# Mutating an antibody Fv against an ArsR family transcriptional regulator

The target, an ArsR family transcriptional regulator from Bacteroidota: MEDKQFYSPEEKQMARFAKALSHPVRIYICDLLSKQSCCYSGDLAEEVPIARSTLSQHLKELKNAGLIQGEIMPPKIKYCLNKENWALAKQLFKQLFK

The starting Fv, numbered sequentially along each chain: VH: EVQLVESGGGLVQPGGSLRLSCAASGFRSDYYSLHWVRQAPGKGLEWVGWIIIDSDAMDYADSVKGRFTISADTSKNTAYLQMNSLRAEDTAVYYCARKIIVIDYWGQGTLVTVSS VL: DIQMTQSPSSLSASVGDRVTITCRASQDIGEQLAWYQQKPGKAPKLLIYSADELYSGVPSRFSGSGSGTDFTLTISSLQPEDFATYYCQQYFSSPATFGQGTKVEIK

Predicted structure:
């Protein structure tokens, strides 16, 4: 049911994605993951010059926006893009920028 | 009036094929993922797969990979579920559903019965 | 895959009762959890998304809470139209998985 909403689901989702991407570290992480055919097998902490606690905060921002997902392989977590949301983001922003 | 209308369900023998359709109307945009979700009689909901409308992006549940194919015809605002090599455990009501943030619109469902 | 476990599987309640249904994820899903209501012969309807956000048009007697792995749906004062089966769903990762359902029956 879609009555009483001023902003569309499209606008809300775009805003959530844009907020998540509003930091160079998070853009870098997404770009790195976009080049993988599967979840990233390496240690992301070795790919960025930041403390592990700061990296964890950035990963949480991306996860909360739905742009990345963790695949738990105990004791490790492997990260990859959320394929559905990444593809959706591409379509939504493409429409906005046209 | 936002509507999703499934069609094409019916009775089919094991090993057979069936194609379901999901016609969409009344949405403000074509930029969403369309999901197929099924429910066996008396059972819970099971996700089957999704496609991003106007895109080549899609994914499938392991239980149907290699047997089911999702496609879309944007000129008709219709998505399809091609089901091949059907098994008795594929018997279910099949729903199509729209997702942008979360699934928020469902069709009425169409019943597929796989029985010899 | 992320497994979603609902509790209880069924319950009997009277009109006016407070009803609580829980959903547990096998791993941290943040707040990316939805609740659906389904009546016999009908498609599910979205009640709550993002764990605690009430969908437009859903009565305020429904509320959601939780994050991480433990989530709750509450109906503050059960109404006759609330007898249904309720499902949680995580949409954090593929495959998006549903709980097995909780059937709420009239006592």
């Amino acid at each position: 049911m879609e009555d009483k909403q001023f902003y569309s689901p499209e606008e809300k989702q775009m805003a959530r994605f844009a907020k998540a991407l509003s930091h160079p570290v998070r853009i870098y992480i997404c770009d790195l993951l976009s080049k993988q055919s599967c979840c990233y097998s390496g240690d992301l902490a070795e790919e960025v010059p930041i403390a592990r606690s700061t990296l964890s905060q950035h990963l949480k921002e991306l996860k909360n926006a739905g742009l990345i997902q963790g695949e738990i392989m105990p004791p490790k977590i492997k990260y990859c893009l959320n394929k559905e949301n990444w593809a959706l983001a591409k379509q939504l922003f493409k429409q906005l920028f046209k | 009036e936002v509507q999703l209308v499934e069609s094409g369900g019916g009775l089919v023998q094991p090993g057979g094929s069936l194609r379901l359709s999901c016609a969409a109307s009344g949405f403000r945009s074509d930029y969403y993922s369309l999901h197929w979700v099924r429910q066996a009689p008396g059972k819970g909901l099971e996700w089957v797969g999704w496609i991003i409308i106007d895109s080549d992006a899609m994914d499938y549940a392991d239980s149907v990979k290699g047997r089911f194919t999702i496609s879309a015809d944007t000129s008709k605002n219709t998505a399809y579920l091609q089901m091949n090599s059907l098994r008795a455990e594929d018997t279910a009501v099949y729903y199509c559903a729209r997702k942008i943030i979360v699934i928020d619109y469902w069709g009425q469902g169409t019943l597929v019965t796989v029985s010899s | 895959d992320i497994q979603m476990t609902q509790s209880p599987s069924s319950l009997s309640a009277s009109v006016g009762d407070r009803v609580t249904i829980t959903c547990r994820a096998s791993q941290d899903i943040g707040e990316q959890l939805a609740w659906y209501q389904q009546k016999p012969g009908k498609a599910p309807k979205l009640l709550i998304y993002s764990a605690d956000e009430l969908y437009s048009g859903v009565p305020s007697r429904f509320s959601g809470s939780g994050s991480g792995t433990d989530f709750t749906l509450t109906i503050s004062s059960l109404q006759p139209e609330d007898f249904a089966t309720y499902y949680c769903q995580q949409y954090f990762s593929s495959p998006a998985t549903f709980g097995q359902g909780t059937k709420v029956e009239i006592k």

All structures and effects on binding described here were computed, not measured.

## Candidate 1

Heavy-chain D59->P with light-chain S56->K reduced predicted binding relative to the starting design. Position 59 had no steady contact either way, while the lysine only grazed target Q5, where serine had packed. Heavy-chain Y31 and Y32 gained contacts with target E10, but heavy-chain S29 and Y31 lost their hydrogen bonds to the target. The starting design remained the running best.

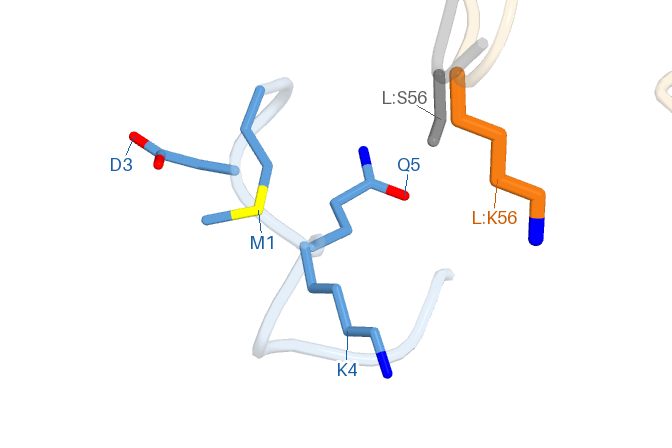
Light-chain S56->K near target K4 and Q5, with the old side chain gray, the new one orange and target residues blue. In every panel, a dashed line is a polar contact in that particular model; a bond that most other predictions lack is treated as absent in the text.

## Candidate 2

Heavy-chain S29->P and R98->L, with light-chain Y49->D, reduced predicted binding and were dropped. Proline has no hydroxyl, and serine's hydrogen bond to target E10 disappeared. The other two positions lost faint contacts with target P9, E10 and K12. Any of these losses could have contributed.

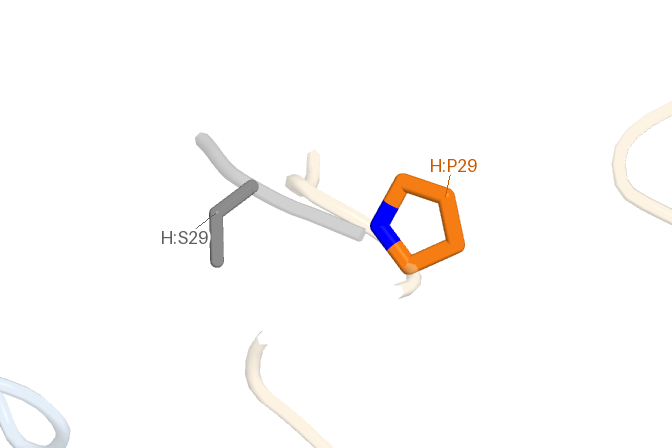
Heavy-chain S29->P, with the old binder laid onto the new pose and no target residue near enough to draw.

## Candidate 3

With heavy-chain S55->I and R98->G plus light-chain Y55->W, predicted binding was reduced. The tryptophan reached target Q5 and P9, where tyrosine had made no steady contact. However, the binder shifted, and heavy-chain S29 and Y31 lost their hydrogen bonds to target E10 and Q95. The new contacts apparently did not repay that disruption.

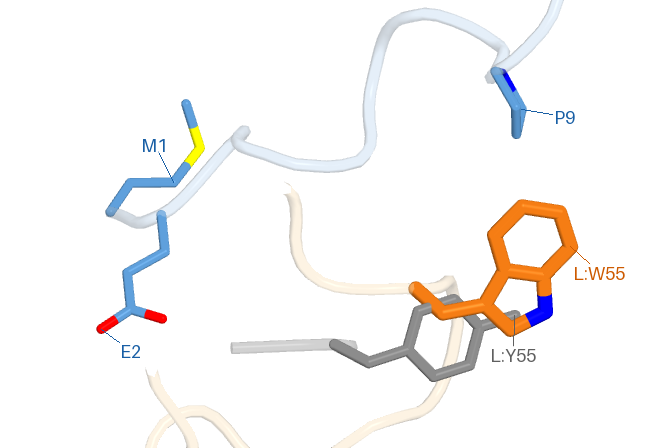
Light-chain Y55->W with target M1, E2 and P9.

## Candidate 4

Heavy-chain D54->E and light-chain S94->T left predicted binding essentially unchanged and were not kept. Either acid only brushed target Q91. Position 94 held its hydrogen bond to target Q69 through the backbone, which can explain why a similar side chain was tolerated.

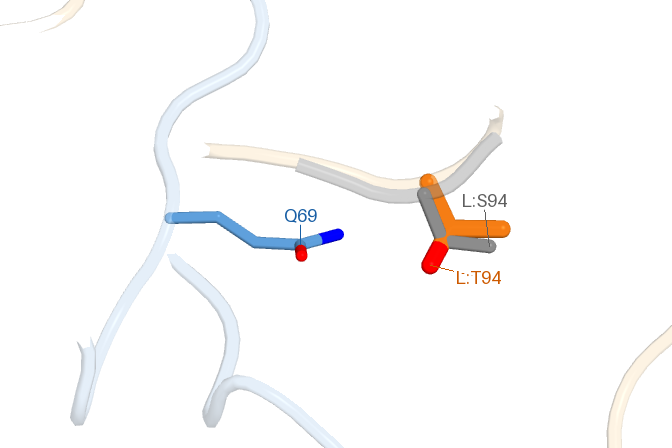
Light-chain S94->T beside target Q69.

## Candidate 5

Heavy-chain S33->W and S55->G, with light-chain S56->R, greatly reduced predicted binding. No reliable pose emerged, so new contacts could not be assessed. The small S33 had packed against and hydrogen-bonded to target E84. Tryptophan may have been too bulky there, though the other mutations could share the blame.

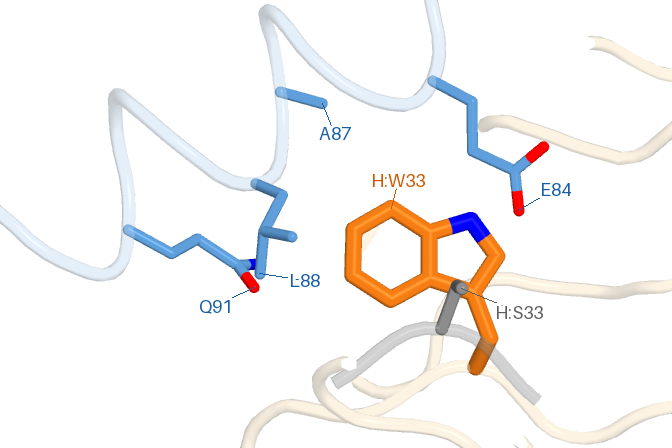
Heavy-chain S33->W with target E84, A87, L88 and Q91.

## Candidate 6

Heavy-chain S33->N alone reduced predicted binding. Asparagine kept both the hydrogen bond and the packing with target E84, but heavy-chain I100 stopped packing against target Q13. The larger side chain perhaps satisfied its immediate partner while disturbing the fit nearby.

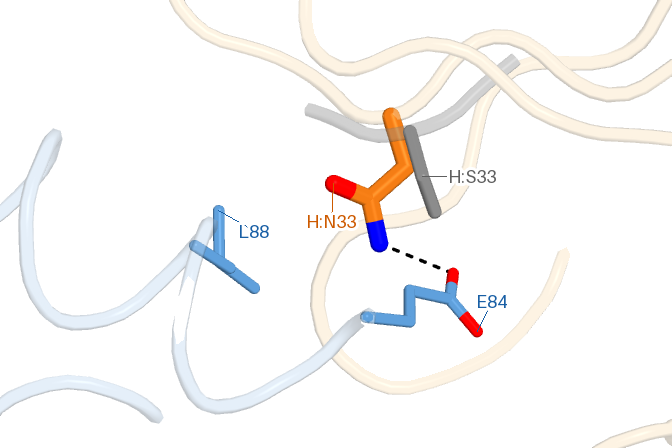
Heavy-chain S33->N beside target E84 and L88.

## Candidate 7

After heavy-chain D59->L and D104->E, predicted binding was sharply reduced. Local contacts did not explain this: position 59 still had no steady partner, and position 104 still skimmed target P9. The effect may have been indirect, since heavy-chain S29 and Y31 lost hydrogen bonds to target E10 and Q95, and heavy-chain W50 lost its packing against target K83.

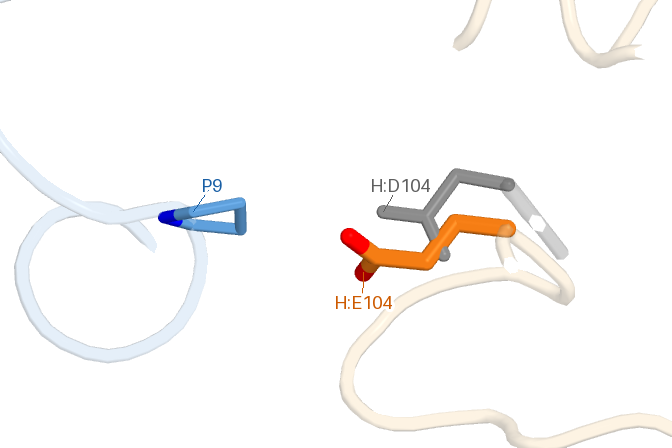
Heavy-chain D104->E near target P9.

## Candidate 8

Heavy-chain I101->Q with light-chain E31->H improved predicted binding, replacing the starting design as the running best. Isoleucine had rested against target Q13, whereas glutamine packed against target R16 and hydrogen-bonded to it. An amide can accept a hydrogen bond from arginine, which a hydrocarbon cannot. This plausibly helped, although light-chain position 31, despite having no steady contact before or after, could also have contributed.

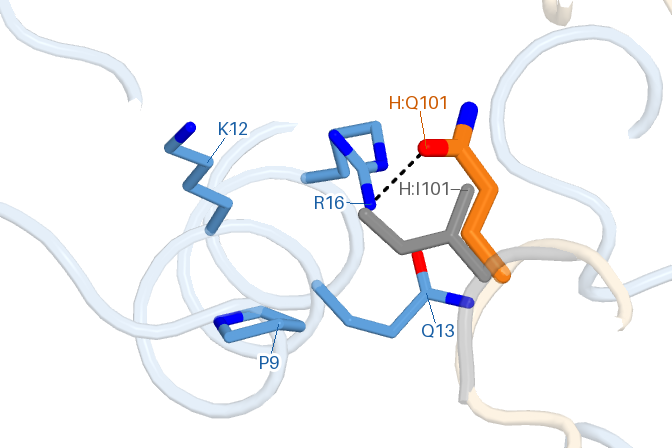
Heavy-chain I101->Q with target P9, K12, Q13 and R16.

## Candidate 9

Heavy-chain R28->K, S33->K and D104->M greatly reduced predicted binding relative to the new running best. The binder could not be placed with confidence. R28 had hydrogen-bonded to target S8 and formed a salt bridge with target E11. Lysine at position 33 matched target E84 in charge but may have been too long, though its effect was not isolated.

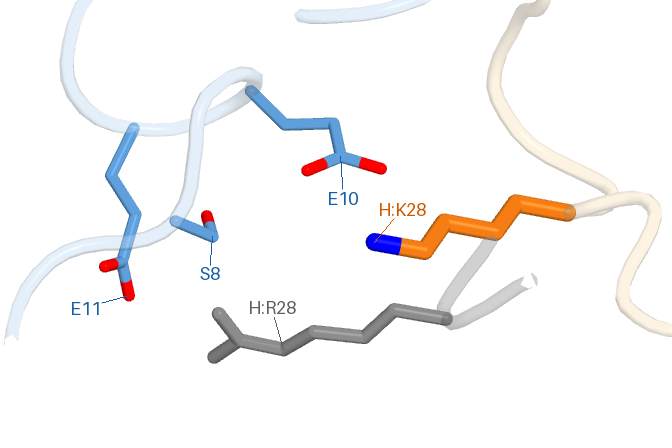
Heavy-chain R28->K, with the variant laid onto the earlier design's pose, near target S8, E10 and E11.

## Candidate 10

With heavy-chain S33->T, I100->P and D104->G, predicted binding was severely reduced, and no dependable pose was found. I100 had packed against target P9, E10 and Q13 and made a backbone hydrogen bond to Q13. Proline restricts the backbone and lacks an amide hydrogen, so it may have upset this arrangement. Threonine's extra methyl or glycine's flexibility could also have mattered.

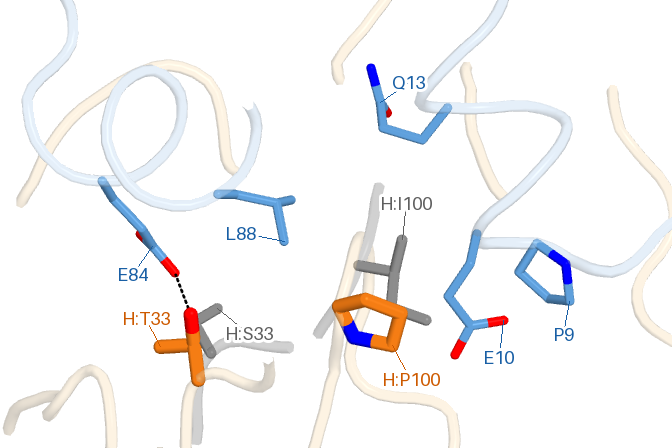
Heavy-chain I100->P and S33->T with target P9, E10, Q13, E84 and L88.

## Candidate 11

Heavy-chain S29->Y and R98->H left predicted binding about the same and were not carried forward. Tyrosine packed against target S8, E10 and E11, and hydrogen-bonded to E11 instead of E10. Histidine, like arginine, made only glancing contact. Heavy-chain I100 lost its backbone hydrogen bond to target Q13, possibly offsetting the added packing.

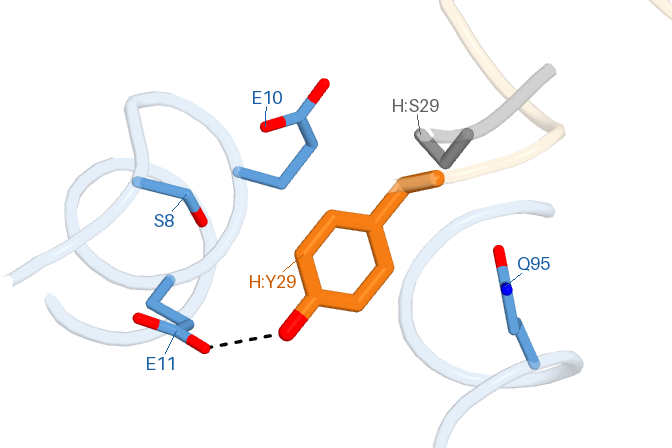
Heavy-chain S29->Y with target S8, E10, E11 and Q95.

## Candidate 12

The single mutation heavy-chain I52->V improved predicted binding and joined the running best. Isoleucine had leaned on target L88, while valine, one carbon smaller, lay against E84 and A87 on the same helix. The shorter hydrophobic side chain probably fitted that surface more comfortably.

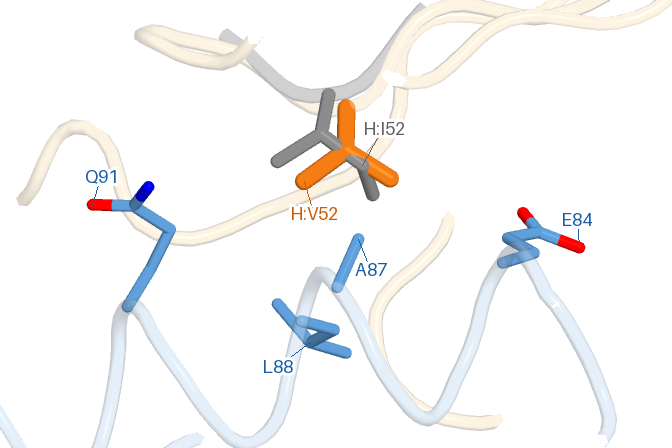
Heavy-chain I52->V with target E84, A87, L88 and Q91.

## Candidate 13

Heavy-chain I100->V, with light-chain G30->T and F92->Y, improved predicted binding, and all three were kept. Valine preserved isoleucine's contacts, and threonine supplied packing against target K63 that glycine had lacked. Tyrosine retained phenylalanine's packing against target K63 and Q69 and added a hydrogen bond to the backbone of target G70, presumably through its hydroxyl. Its own backbone also bonded to target N82.

Elsewhere, heavy-chain R98 formed a salt bridge with target E10, and light-chain H31 settled against target N64. No single mutation could be given the credit.

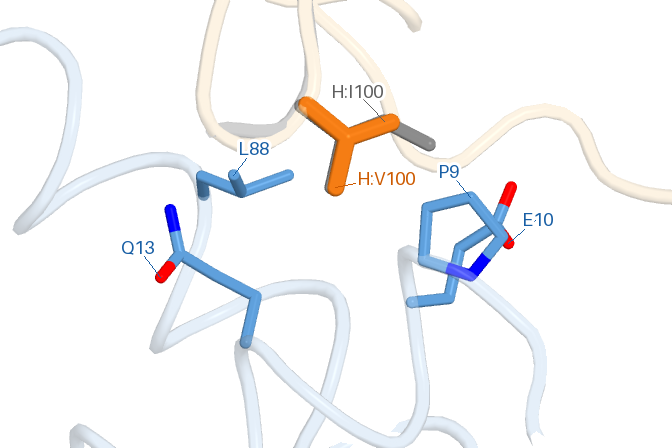
Heavy-chain I100->V with target P9, E10, Q13 and L88.

## Candidate 14

Heavy-chain R98->W and light-chain T30->D reduced predicted binding, so the running best stood. Tryptophan packed against target E10 but, being uncharged, could not replace the salt bridge. Aspartate lost threonine's packing against target K63 and only brushed N64. Either loss might explain the result.

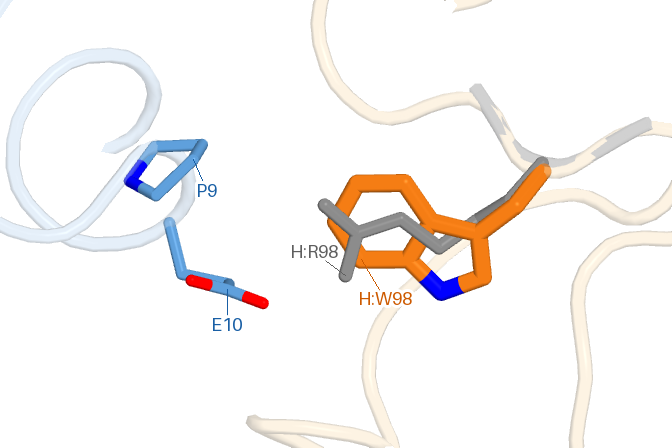
Heavy-chain R98->W beside target P9 and E10.

## Candidate 15

With heavy-chain S33->A, D54->G and S55->T, predicted binding was roughly unchanged, and none was kept. Alanine still packed against target E84 but lost the hydrogen bond. Position 54 lost a backbone hydrogen bond to target Q91, while threonine gained packing there. Small size may matter more than the hydroxyl at position 33, although the threonine could have masked a cost.

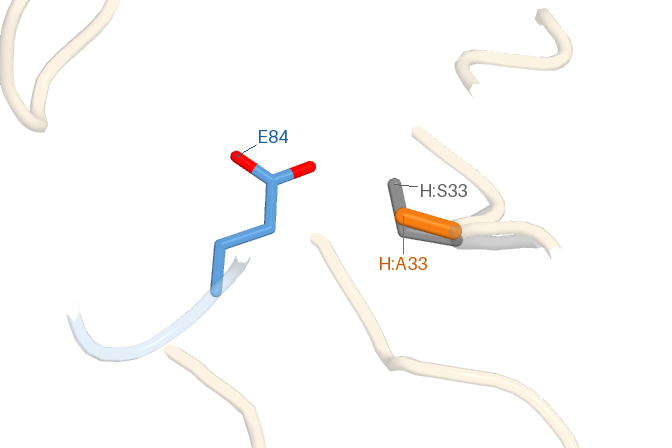
Heavy-chain S33->A beside target E84.

## The final design and what the predictions favored

The overall best was candidate 13: VH: EVQLVESGGGLVQPGGSLRLSCAASGFRSDYYSLHWVRQAPGKGLEWVGWIVIDSDAMDYADSVKGRFTISADTSKNTAYLQMNSLRAEDTAVYYCARKVQVIDYWGQGTLVTVSS VL: DIQMTQSPSSLSASVGDRVTITCRASQDITHQLAWYQQKPGKAPKLLIYSADELYSGVPSRFSGSGSGTDFTLTISSLQPEDFATYYCQQYYSSPATFGQGTKVEIK

It carried heavy-chain I52->V, I100->V and I101->Q, and light-chain G30->T, E31->H and F92->Y. Its predicted binding was greatly improved over the start, and its interface was modelled with confidence.

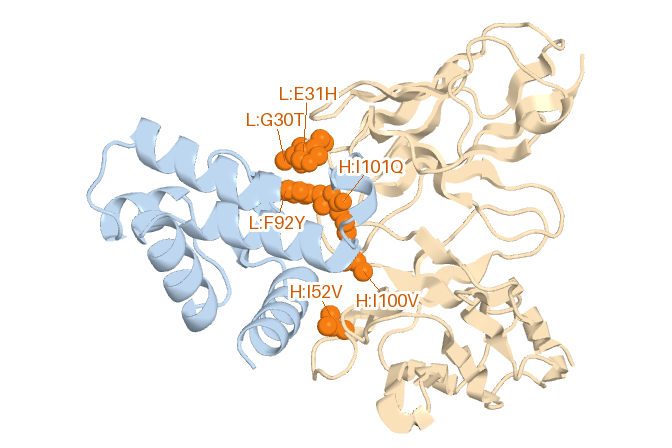
The whole final complex, with the target pale blue, the binder pale orange and side chains that differ from the start as orange spheres.

Around target E84, the predictions favored a small residue at heavy-chain position 33 and valine over isoleucine at 52. Heavy-chain H35, W50 and K99, which were never mutated, met E84 with a hydrogen bond, aromatic packing and a salt bridge. Farther along that helix, heavy-chain Y31 covered target Q91, L92 and Q95.

Along target P9 to R16, the favored heavy chain offered a hydrogen-bonding side chain at 29, a positive charge at 98, a branched hydrophobic residue at 100 and an amide at 101. Near target K63 and Q69, the favored light chain had threonine at 30 and tyrosine at 92.

The predictions argued against enlarging heavy-chain S33. With less certainty, because the mutations came in groups, they also disfavored proline at heavy-chain 29 or 100, losing the heavy-chain R98 salt bridge, and replacing heavy-chain D59 or D104, even though those aspartates made little or no contact with the target.